Designing a minibinder against an acyl-CoA thioesterase

The target is an acyl-CoA thioesterase from the Terrabacteria group, possibly a single domain of it, and the starting design is a 66-residue minibinder.

Target sequence: MMKQSSDEKTVALEDFPFQTFDKVRYADTDRQGHVNNAAFATFLETGRVEFLYDPQSPLAAQEAAFVIANLNLNLLAEINWPGRVEIGTAVSKVGNSSIRLFQGLFQDGRLVATAETVIVQMNEETRKSHPLTDAAKAFLSQQQMSQKE

Starting design: MPGYSITLNFREDEETGTTKVIAEVRPLDDDDEPNVVVIERSGSSLEDVNRPVTLDEILEIAREQV

This is the structural model for those sequences.
């Protein structure tokens, strides 16, 4: 049995160490008032960008940038207008040059999407992977999901 | 369009600088084989997390599979 069910069906916003939100725009809705699938990715991006580029906790090494190597997106329920979405972001793995993120998207307490993202730090000039700084590794290692015991 | 899983892998061709995006779209319950779509893009070889990036084209493919 290879299906990992605990993160997808029992996940709550309070389990995430980093939380933010975004406003649902009328322009993102279809005629039935449901948010277009494309907007799910935009909301998740808000969470990633605010986490990775928080000026209070700069993570990127000089001359380097973060890029996405892999994205797994699960679309679980519709997002409705009007309102907002809450966005949880956590680190599931820290590599030498890479970060695996797990995110949840919520509306009114209901999980509407999950995402797993592999992010690699790349040197902007050479376009090769660039090791995370020791400070970044230490910080990222502290940003895991709360475990329910 | 809930009920789907979408997996994207970004592969760079170092010789041409193009990016191949391999998208797998499948129902969440895993009863069906995934639909696989390959998209080639010129320009940037990787998705930059610093910039707003919409995955509109790929998510529209998921909608069309329904």
């Amino acid at each position: 049995m290879m299906k990992q069910s605990s993160d997808e069906k029992t996940v709550a916003l309070e389990d995430f160490p980093f939380q933010t939100f975004d406003k649902v725009r009328y322009a993102d809705t279809d005629r039935q008032g449901h948010v277009n699938n494309a907007a799910f990715a935009t909301f998740l991006e808000t969470g990633r960008v605010e986490f990775l580029y928080d000026p209070q906790s700069p993570l990127a090494a000089q001359e380097a940038a973060f890029v996405i190597a892999n994205l797994n997106l699960n679309l679980l329920a519709e997002i409705n207008w009007p309102g907002r979405v809450e966005i949880g972001t956590a680190v599931s793995k820290v590599g030498n040059s890479s970060i695996r993120l797990f995110q949840g998207l919520f509306q009114d307490g209901r999980l509407v999407a999950t995402a797993e993202t592999v992010i690699v730090q790349m040197n902007e000039e050479t376009r090769k992977s660039h090791p995370l700084t020791d400070a970044a590794k230490a910080f990222l290692s502290q940003q895991q999901m709360s475990q329910k015991e | 369009m809930p009920g789907y899983s979408i997996t994207l892998n970004f592969r760079e061709d170092e010789e041409t600088g193009t990016t191949k995006v391999i998208a797998e779209v499948r129902p969440l319950d895993d009863d069906d084989e995934p639909n696989v779509v390959v998209i080639e893009r010129s320009g940037s070889s990787l998705e930059d997390v610093n910039r707003p990036v919409t995955l509109d084209e790929i998510l529209e493919i998921a909608r069309e599979q329904v």

The binder's first strand lies along a strand of the target, with backbone hydrogen bonds running from target Ala69 to Leu75. At one end, binder Pro2 rests on target Ala77 and Glu78. At the other, binder Glu12 forms a salt bridge with target Arg127. The binder's first helix covers target Val67 and Met122, and its second meets target Asn37, Ala38 and Glu45.

Every structure and binding outcome here comes from computation rather than experiment. Each candidate alters the incumbent, the best binder so far, and is compared with it.

Candidate 1. As a result of changing proline 2 to isoleucine and aspartate 56 to lysine, predicted affinity increases. Ile2, in the binder's opening loop, keeps the contacts with target Ala77 and Glu78 and adds Leu75 and Leu76. Lys56, in the second helix, rests on target Ala38 as the aspartate did. Wider nonpolar packing is a plausible cause, though the two substitutions share the credit. Both are carried forward.

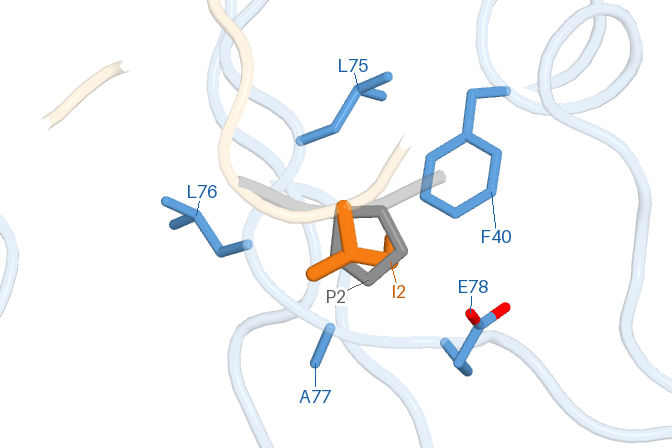
Proline 2 to isoleucine beside target Leu75, Leu76, Ala77 and Glu78, with the old side chain gray, the new one orange and target residues blue. The close-ups each come from a single predicted structure, whose polar contacts are dashed; some don't hold up in repeat predictions, and the text doesn't count them.

Candidate 2. Flag on methionine 1 to asparagine and phenylalanine 10 to tryptophan: a predicted loss of affinity. Asn1 still touches target Asn37 and adds a backbone hydrogen bond to it. Trp10, on the first strand, extends the packing from target Ile68 and Ala69 to Asn70 and Leu71. However, binder Ser5 loses a hydrogen bond to target Asn72, and binder Asn50 stops packing against target Ile68. The larger ring may disturb its neighbors. The incumbent stays.

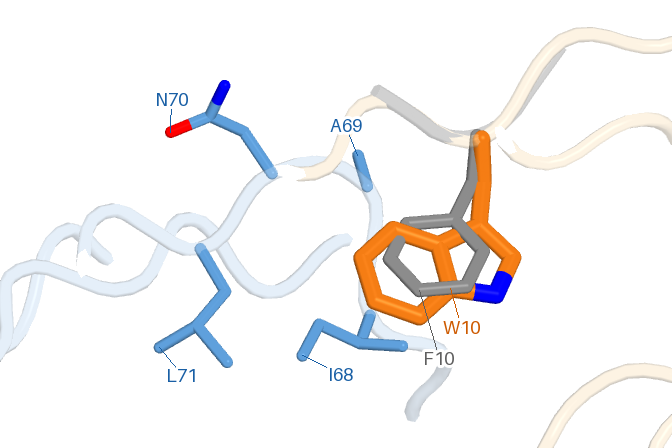
Phenylalanine 10 to tryptophan beside target Ile68, Ala69, Asn70 and Leu71.

Candidate 3. With isoleucine 2 to methionine and leucine 28 to tyrosine, the model predicts that affinity toward the target is lost. Met2 touches the same four residues as isoleucine. Tyr28, in a loop, adds a hydrogen bond to target Asn74 and reaches Leu76. Meanwhile, binder Met1 shifts from target Asn37 to Glu78, and binder Ser5 lets go of target Asn72. These trades do not clearly explain the decline, and neither substitution is kept.

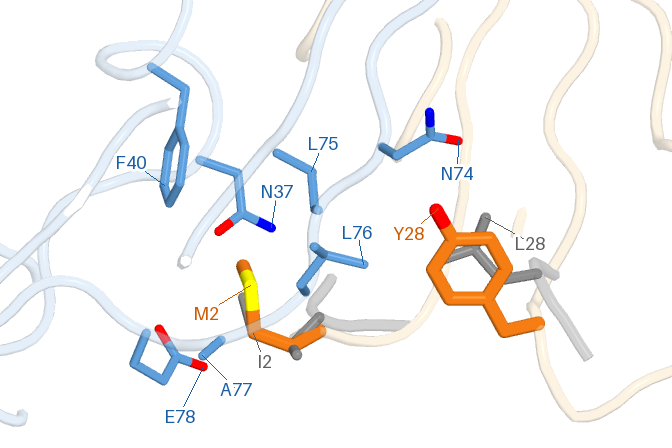
Isoleucine 2 to methionine and leucine 28 to tyrosine, with target Asn37, Phe40 and Asn74 through Glu78.

Candidate 4. As a result of changing asparagine 50 to glutamine, predicted affinity increases sharply. Both residues, in the first helix, pack against target Ile68 and hydrogen-bond to its backbone. Glutamine is one methylene longer and may make that bond with less strain. This is only an inference, since the contacts show no gain and the first strand even gives up contacts with target Ala69 and Asn70. Gln50 joins the incumbent.

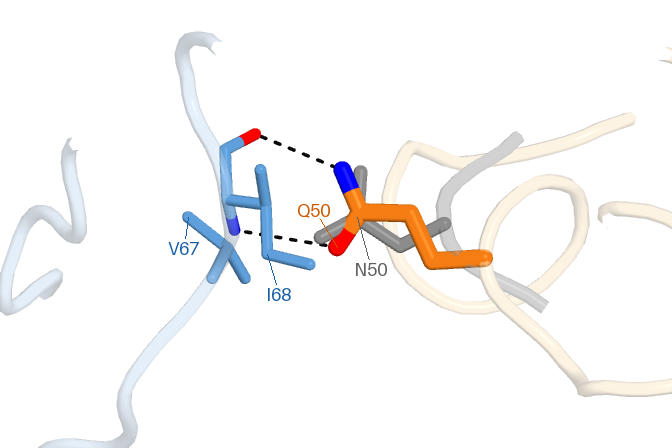
Asparagine 50 to glutamine beside target Val67 and Ile68.

Candidate 5. Flag on glutamate 47 to aspartate and leucine 59 to lysine: a large predicted loss of affinity. Glu47, in the first helix, lies against target Val67 and forms a salt bridge with Arg127. Aspartate keeps the charge but does neither, probably because it is too short. Lys59, in the second helix, loses the leucine's light contact with target Ala38 and Ala41, and binder Lys56 also leaves Ala38. Either substitution could contribute, and both are dropped.

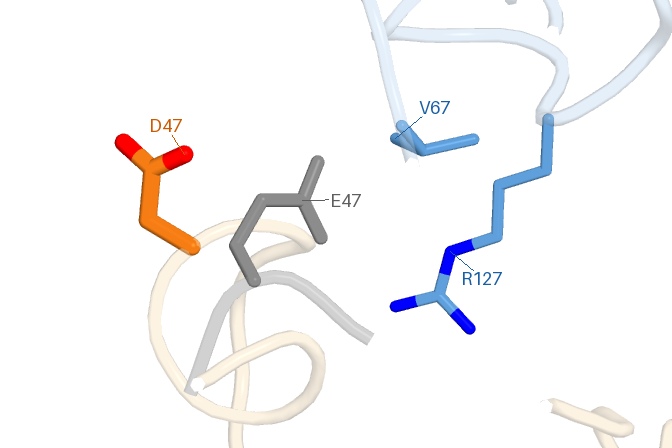
Glutamate 47 to aspartate beside target Val67 and Arg127.

Candidate 6. With glutamate 12 to leucine and proline 52 to arginine, much of the predicted affinity is lost. Leucine cannot form the salt bridge that Glu12 makes with target Arg127, and binder Glu47 loses its hold on Arg127 and Val67 too. Pro52 grazes target Glu45, but Arg52 finds no stable partner despite its complementary charge. Leaving Arg127 without either glutamate is a likely cost. The incumbent stands.

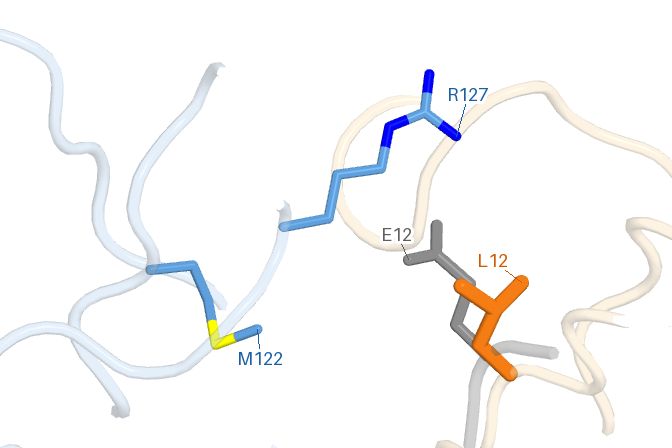
Glutamate 12 to leucine beside target Met122 and Arg127.

Candidate 7. As a result of changing leucine 55 to valine, predicted affinity decreases. Leu55 has no lasting target contact, and valine only brushes target Ala41, so the contacts do not explain this. Valine is less suited to helices than leucine and may support the second helix less well. Leu55 remains.

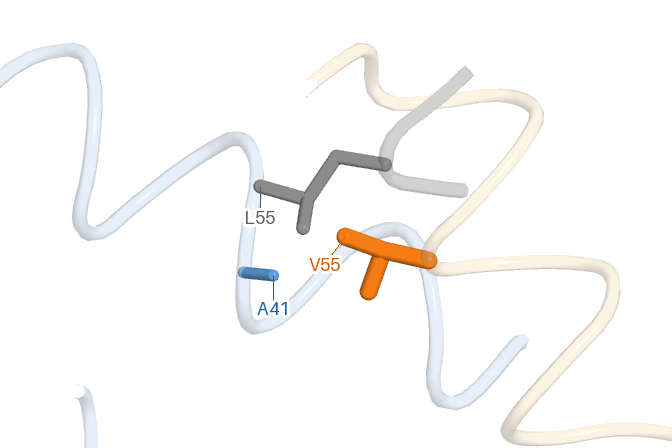
Leucine 55 to valine beside target Ala41.

Candidate 8. Flag on glutamate 47 to leucine: affinity is predicted to fall. Leucine preserves the packing against target Val67 but gives up the salt bridge with Arg127. With no other substitution present, this suggests that the charge matters and nonpolar contact cannot replace it. Glu47 is retained.

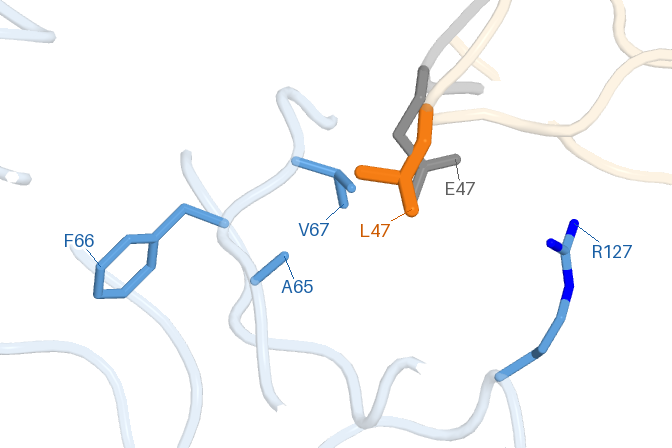
Glutamate 47 to leucine beside target Ala65, Phe66, Val67 and Arg127.

Candidate 9. With glutamate 60 to glutamine and arginine 63 to isoleucine, affinity toward the target is gained in the model. Both sit in the second helix. Gln60 turns a glancing contact with target Asn36 into a hydrogen bond, and Ile63 settles on target Asn37 and Ala38, where arginine had no firm contact. Binder Lys56 now forms a salt bridge with target Asp28 and packs against Ala39. An amide and a compact nonpolar group seem to suit this patch, though their effects cannot be separated. Both are carried forward.

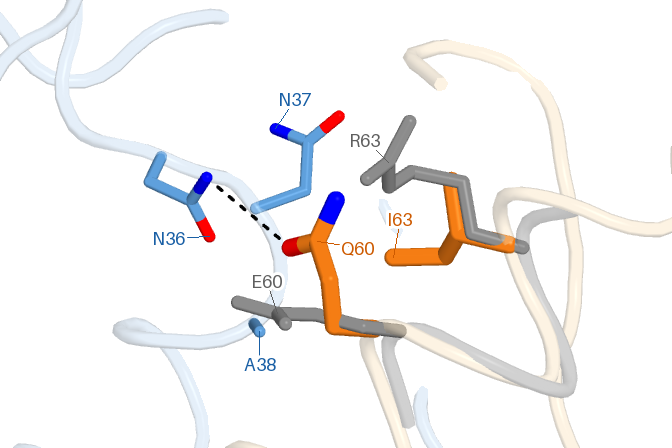
Glutamate 60 to glutamine and arginine 63 to isoleucine beside target Asn36, Asn37 and Ala38.

Candidate 10. As a result of changing isoleucine 2 to glutamine and glutamine 50 to threonine, predicted affinity decreases steeply. Polar Gln2 loses all the packing from target Leu75 to Glu78, and neighboring binder Gly3 loses its backbone bond to Leu75. The shorter Thr50 leaves target Ile68 and just skims Glu45. Two anchors appear to give way at once, so neither alone can be blamed. The incumbent is unchanged.

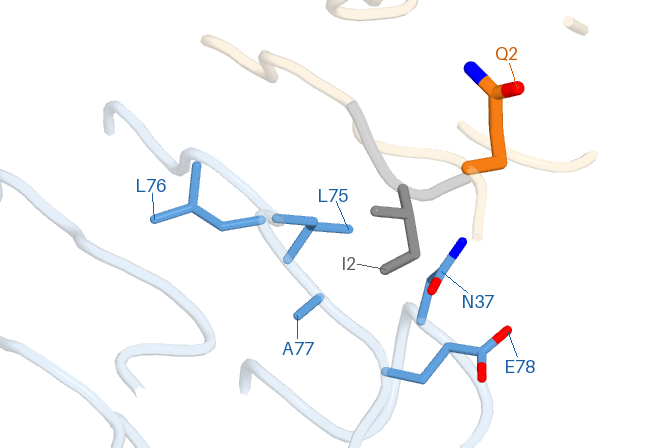
Isoleucine 2 to glutamine beside target Asn37 and Leu75 through Glu78.

Candidate 11. Flag on glutamate 47 to leucine, now in the current incumbent: a predicted drop in affinity. Leu47 keeps target Val67 and gains a backbone hydrogen bond with Ile68, but the Arg127 salt bridge again disappears. Binder Gln50 also loses target Ile68, and binder Leu46 loses Val67. The repeated result strengthens the case for glutamate, which stays.

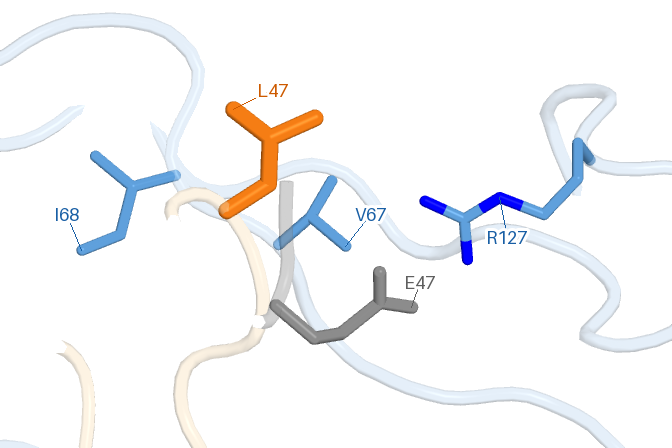
Glutamate 47 to leucine beside target Val67, Ile68 and Arg127.

Candidate 12. With leucine 8 to tyrosine, a large share of predicted affinity is lost. Tyr8, in the middle of the paired strand, keeps the packing and backbone bond with target Leu71 and adds a backbone bond to Asn70. Yet binder Glu47 comes off target Val67, and binder Lys56 comes off target Ala39. The bulkier, more polar ring may push the helices out of place. Leu8 is kept.

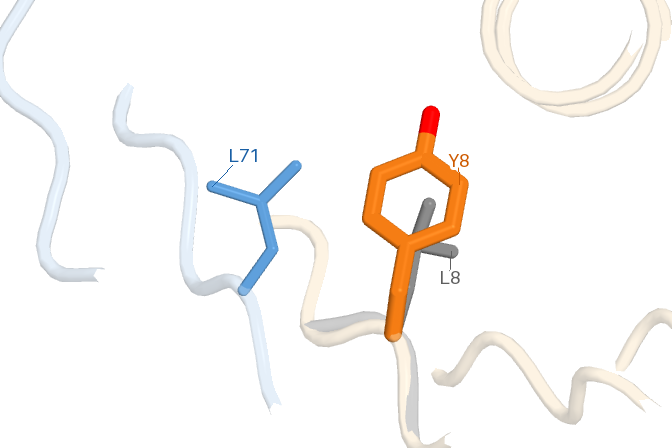
Leucine 8 to tyrosine beside target Leu71.

Candidate 13. As a result of changing asparagine 9 to aspartate and leucine 28 to isoleucine, predicted affinity holds. Asp9, on the first strand, still hydrogen-bonds to target Asn70, and Ile28 still packs against target Asn74. Each is close in size to the residue it replaces and appears to do the same job. Neither is adopted.

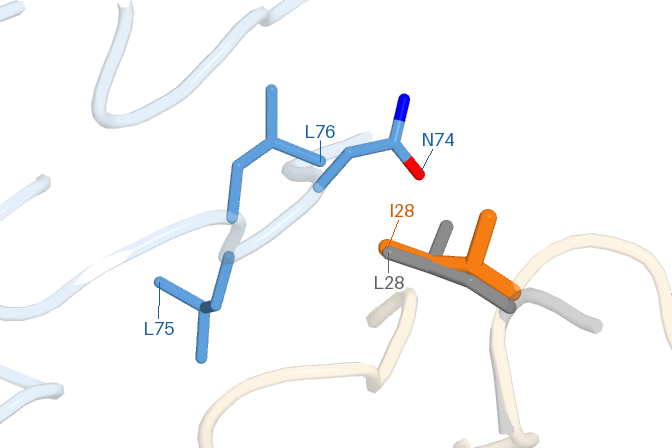
Leucine 28 to isoleucine beside target Asn74, Leu75 and Leu76.

Candidate 14. Flag on glutamate 24 to tyrosine and serine 44 to aspartate: little or no predicted change in affinity. Position 24 lies in the binder's second strand and position 44 in a loop. Neither holds a contact with the target before or after, which probably explains the indifference. The incumbent remains.

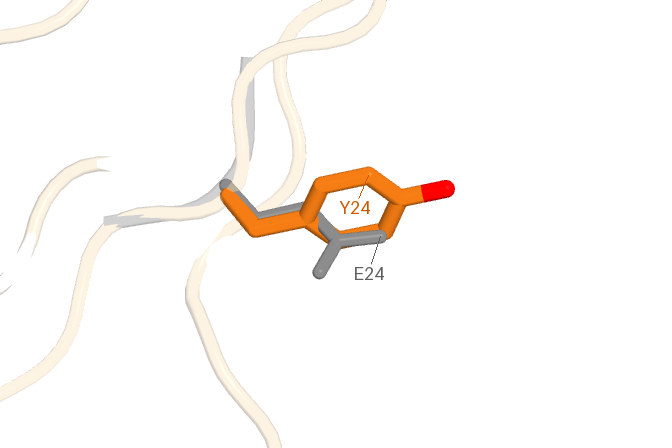
Glutamate 24 to tyrosine, with no target residue near enough to be drawn.

Candidate 15. With isoleucine 6 to glutamine and leucine 55 to glutamine, predicted affinity toward the target is lost by a wide margin. Gln6 keeps the backbone bond to target Leu73, while Gln55 loses a faint contact with target Ala41. The whole binder shifts: its Ile2 leaves target Leu76, and its Leu46 and Glu47 leave target Val67. Making two nonpolar residues polar may loosen the packing that positions strand and helices. Both substitutions are discarded.

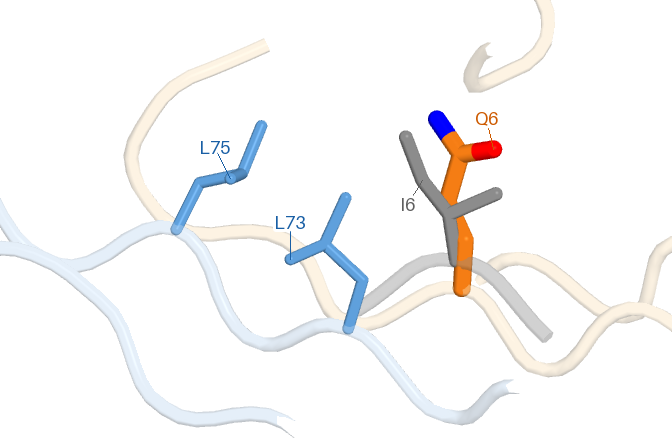
Isoleucine 6 to glutamine beside target Leu73 and Leu75.

Candidate 16. As a result of changing leucine 46 to isoleucine, predicted affinity stays about level. Both side chains pack against target Val67 from the first helix, suggesting that this spot accepts either nonpolar shape. Leu46 stays.

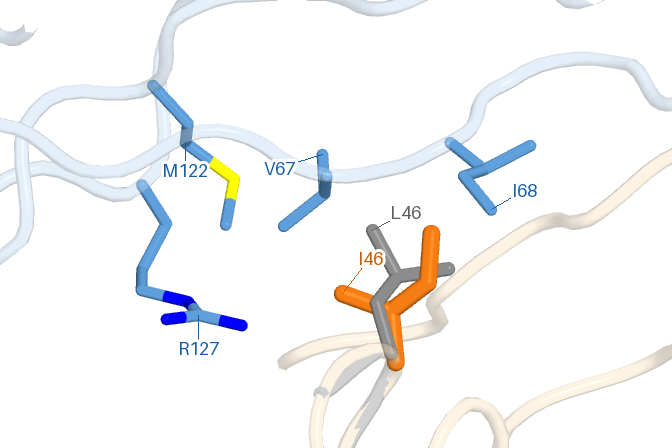
Leucine 46 to isoleucine beside target Val67, Ile68, Met122 and Arg127.

The best design overall is candidate 9, which differs from the start at Ile2, Gln50, Lys56, Gln60 and Ile63. Its predicted affinity is far higher than the starting design's, and its interface is modelled with confidence.

Final design: MIGYSITLNFREDEETGTTKVIAEVRPLDDDDEPNVVVIERSGSSLEDVQRPVTLKEILQIAIEQV

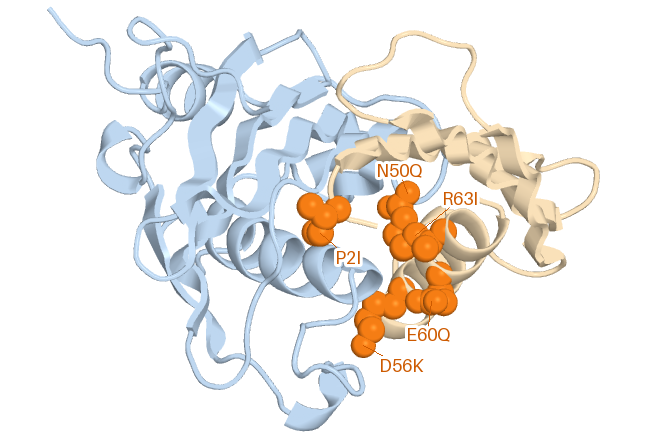
The final complex, with the target pale blue, the binder pale orange and side chains that differ from the start as orange spheres.

The predictions favor a binder whose strand pairs with target Ala69 to Leu75, with polar side chains at binder positions 5, 7 and 9 meeting target Asn70, Asn72 and Asn74. Binder Ile2 covers target Leu75 to Glu78, and Leu8 packs against target Leu71. On the first helix, they favor leucine or isoleucine at 46 against target Val67 and glutamine at 50 for the backbone of target Ile68, the clearest single gain. Glutamates at binder positions 12 and 47 pair with target Arg127. On the second helix, the favored combination is Lys56 for target Asp28, Gln60 for target Asn36 and Ile63 for target Asn37 and Ala38, with leucine kept at 55.

The predictions disfavor tyrosine at 8, leucine at 47 and valine at 55. Less certainly, because these come in pairs, they disfavor tryptophan at 10, loss of the charge at 12, shorter side chains at 47 or 50, and polar replacements at 2, 6, 55 or 59. An added contact can come at the expense of others, so each substitution is best judged across the whole interface.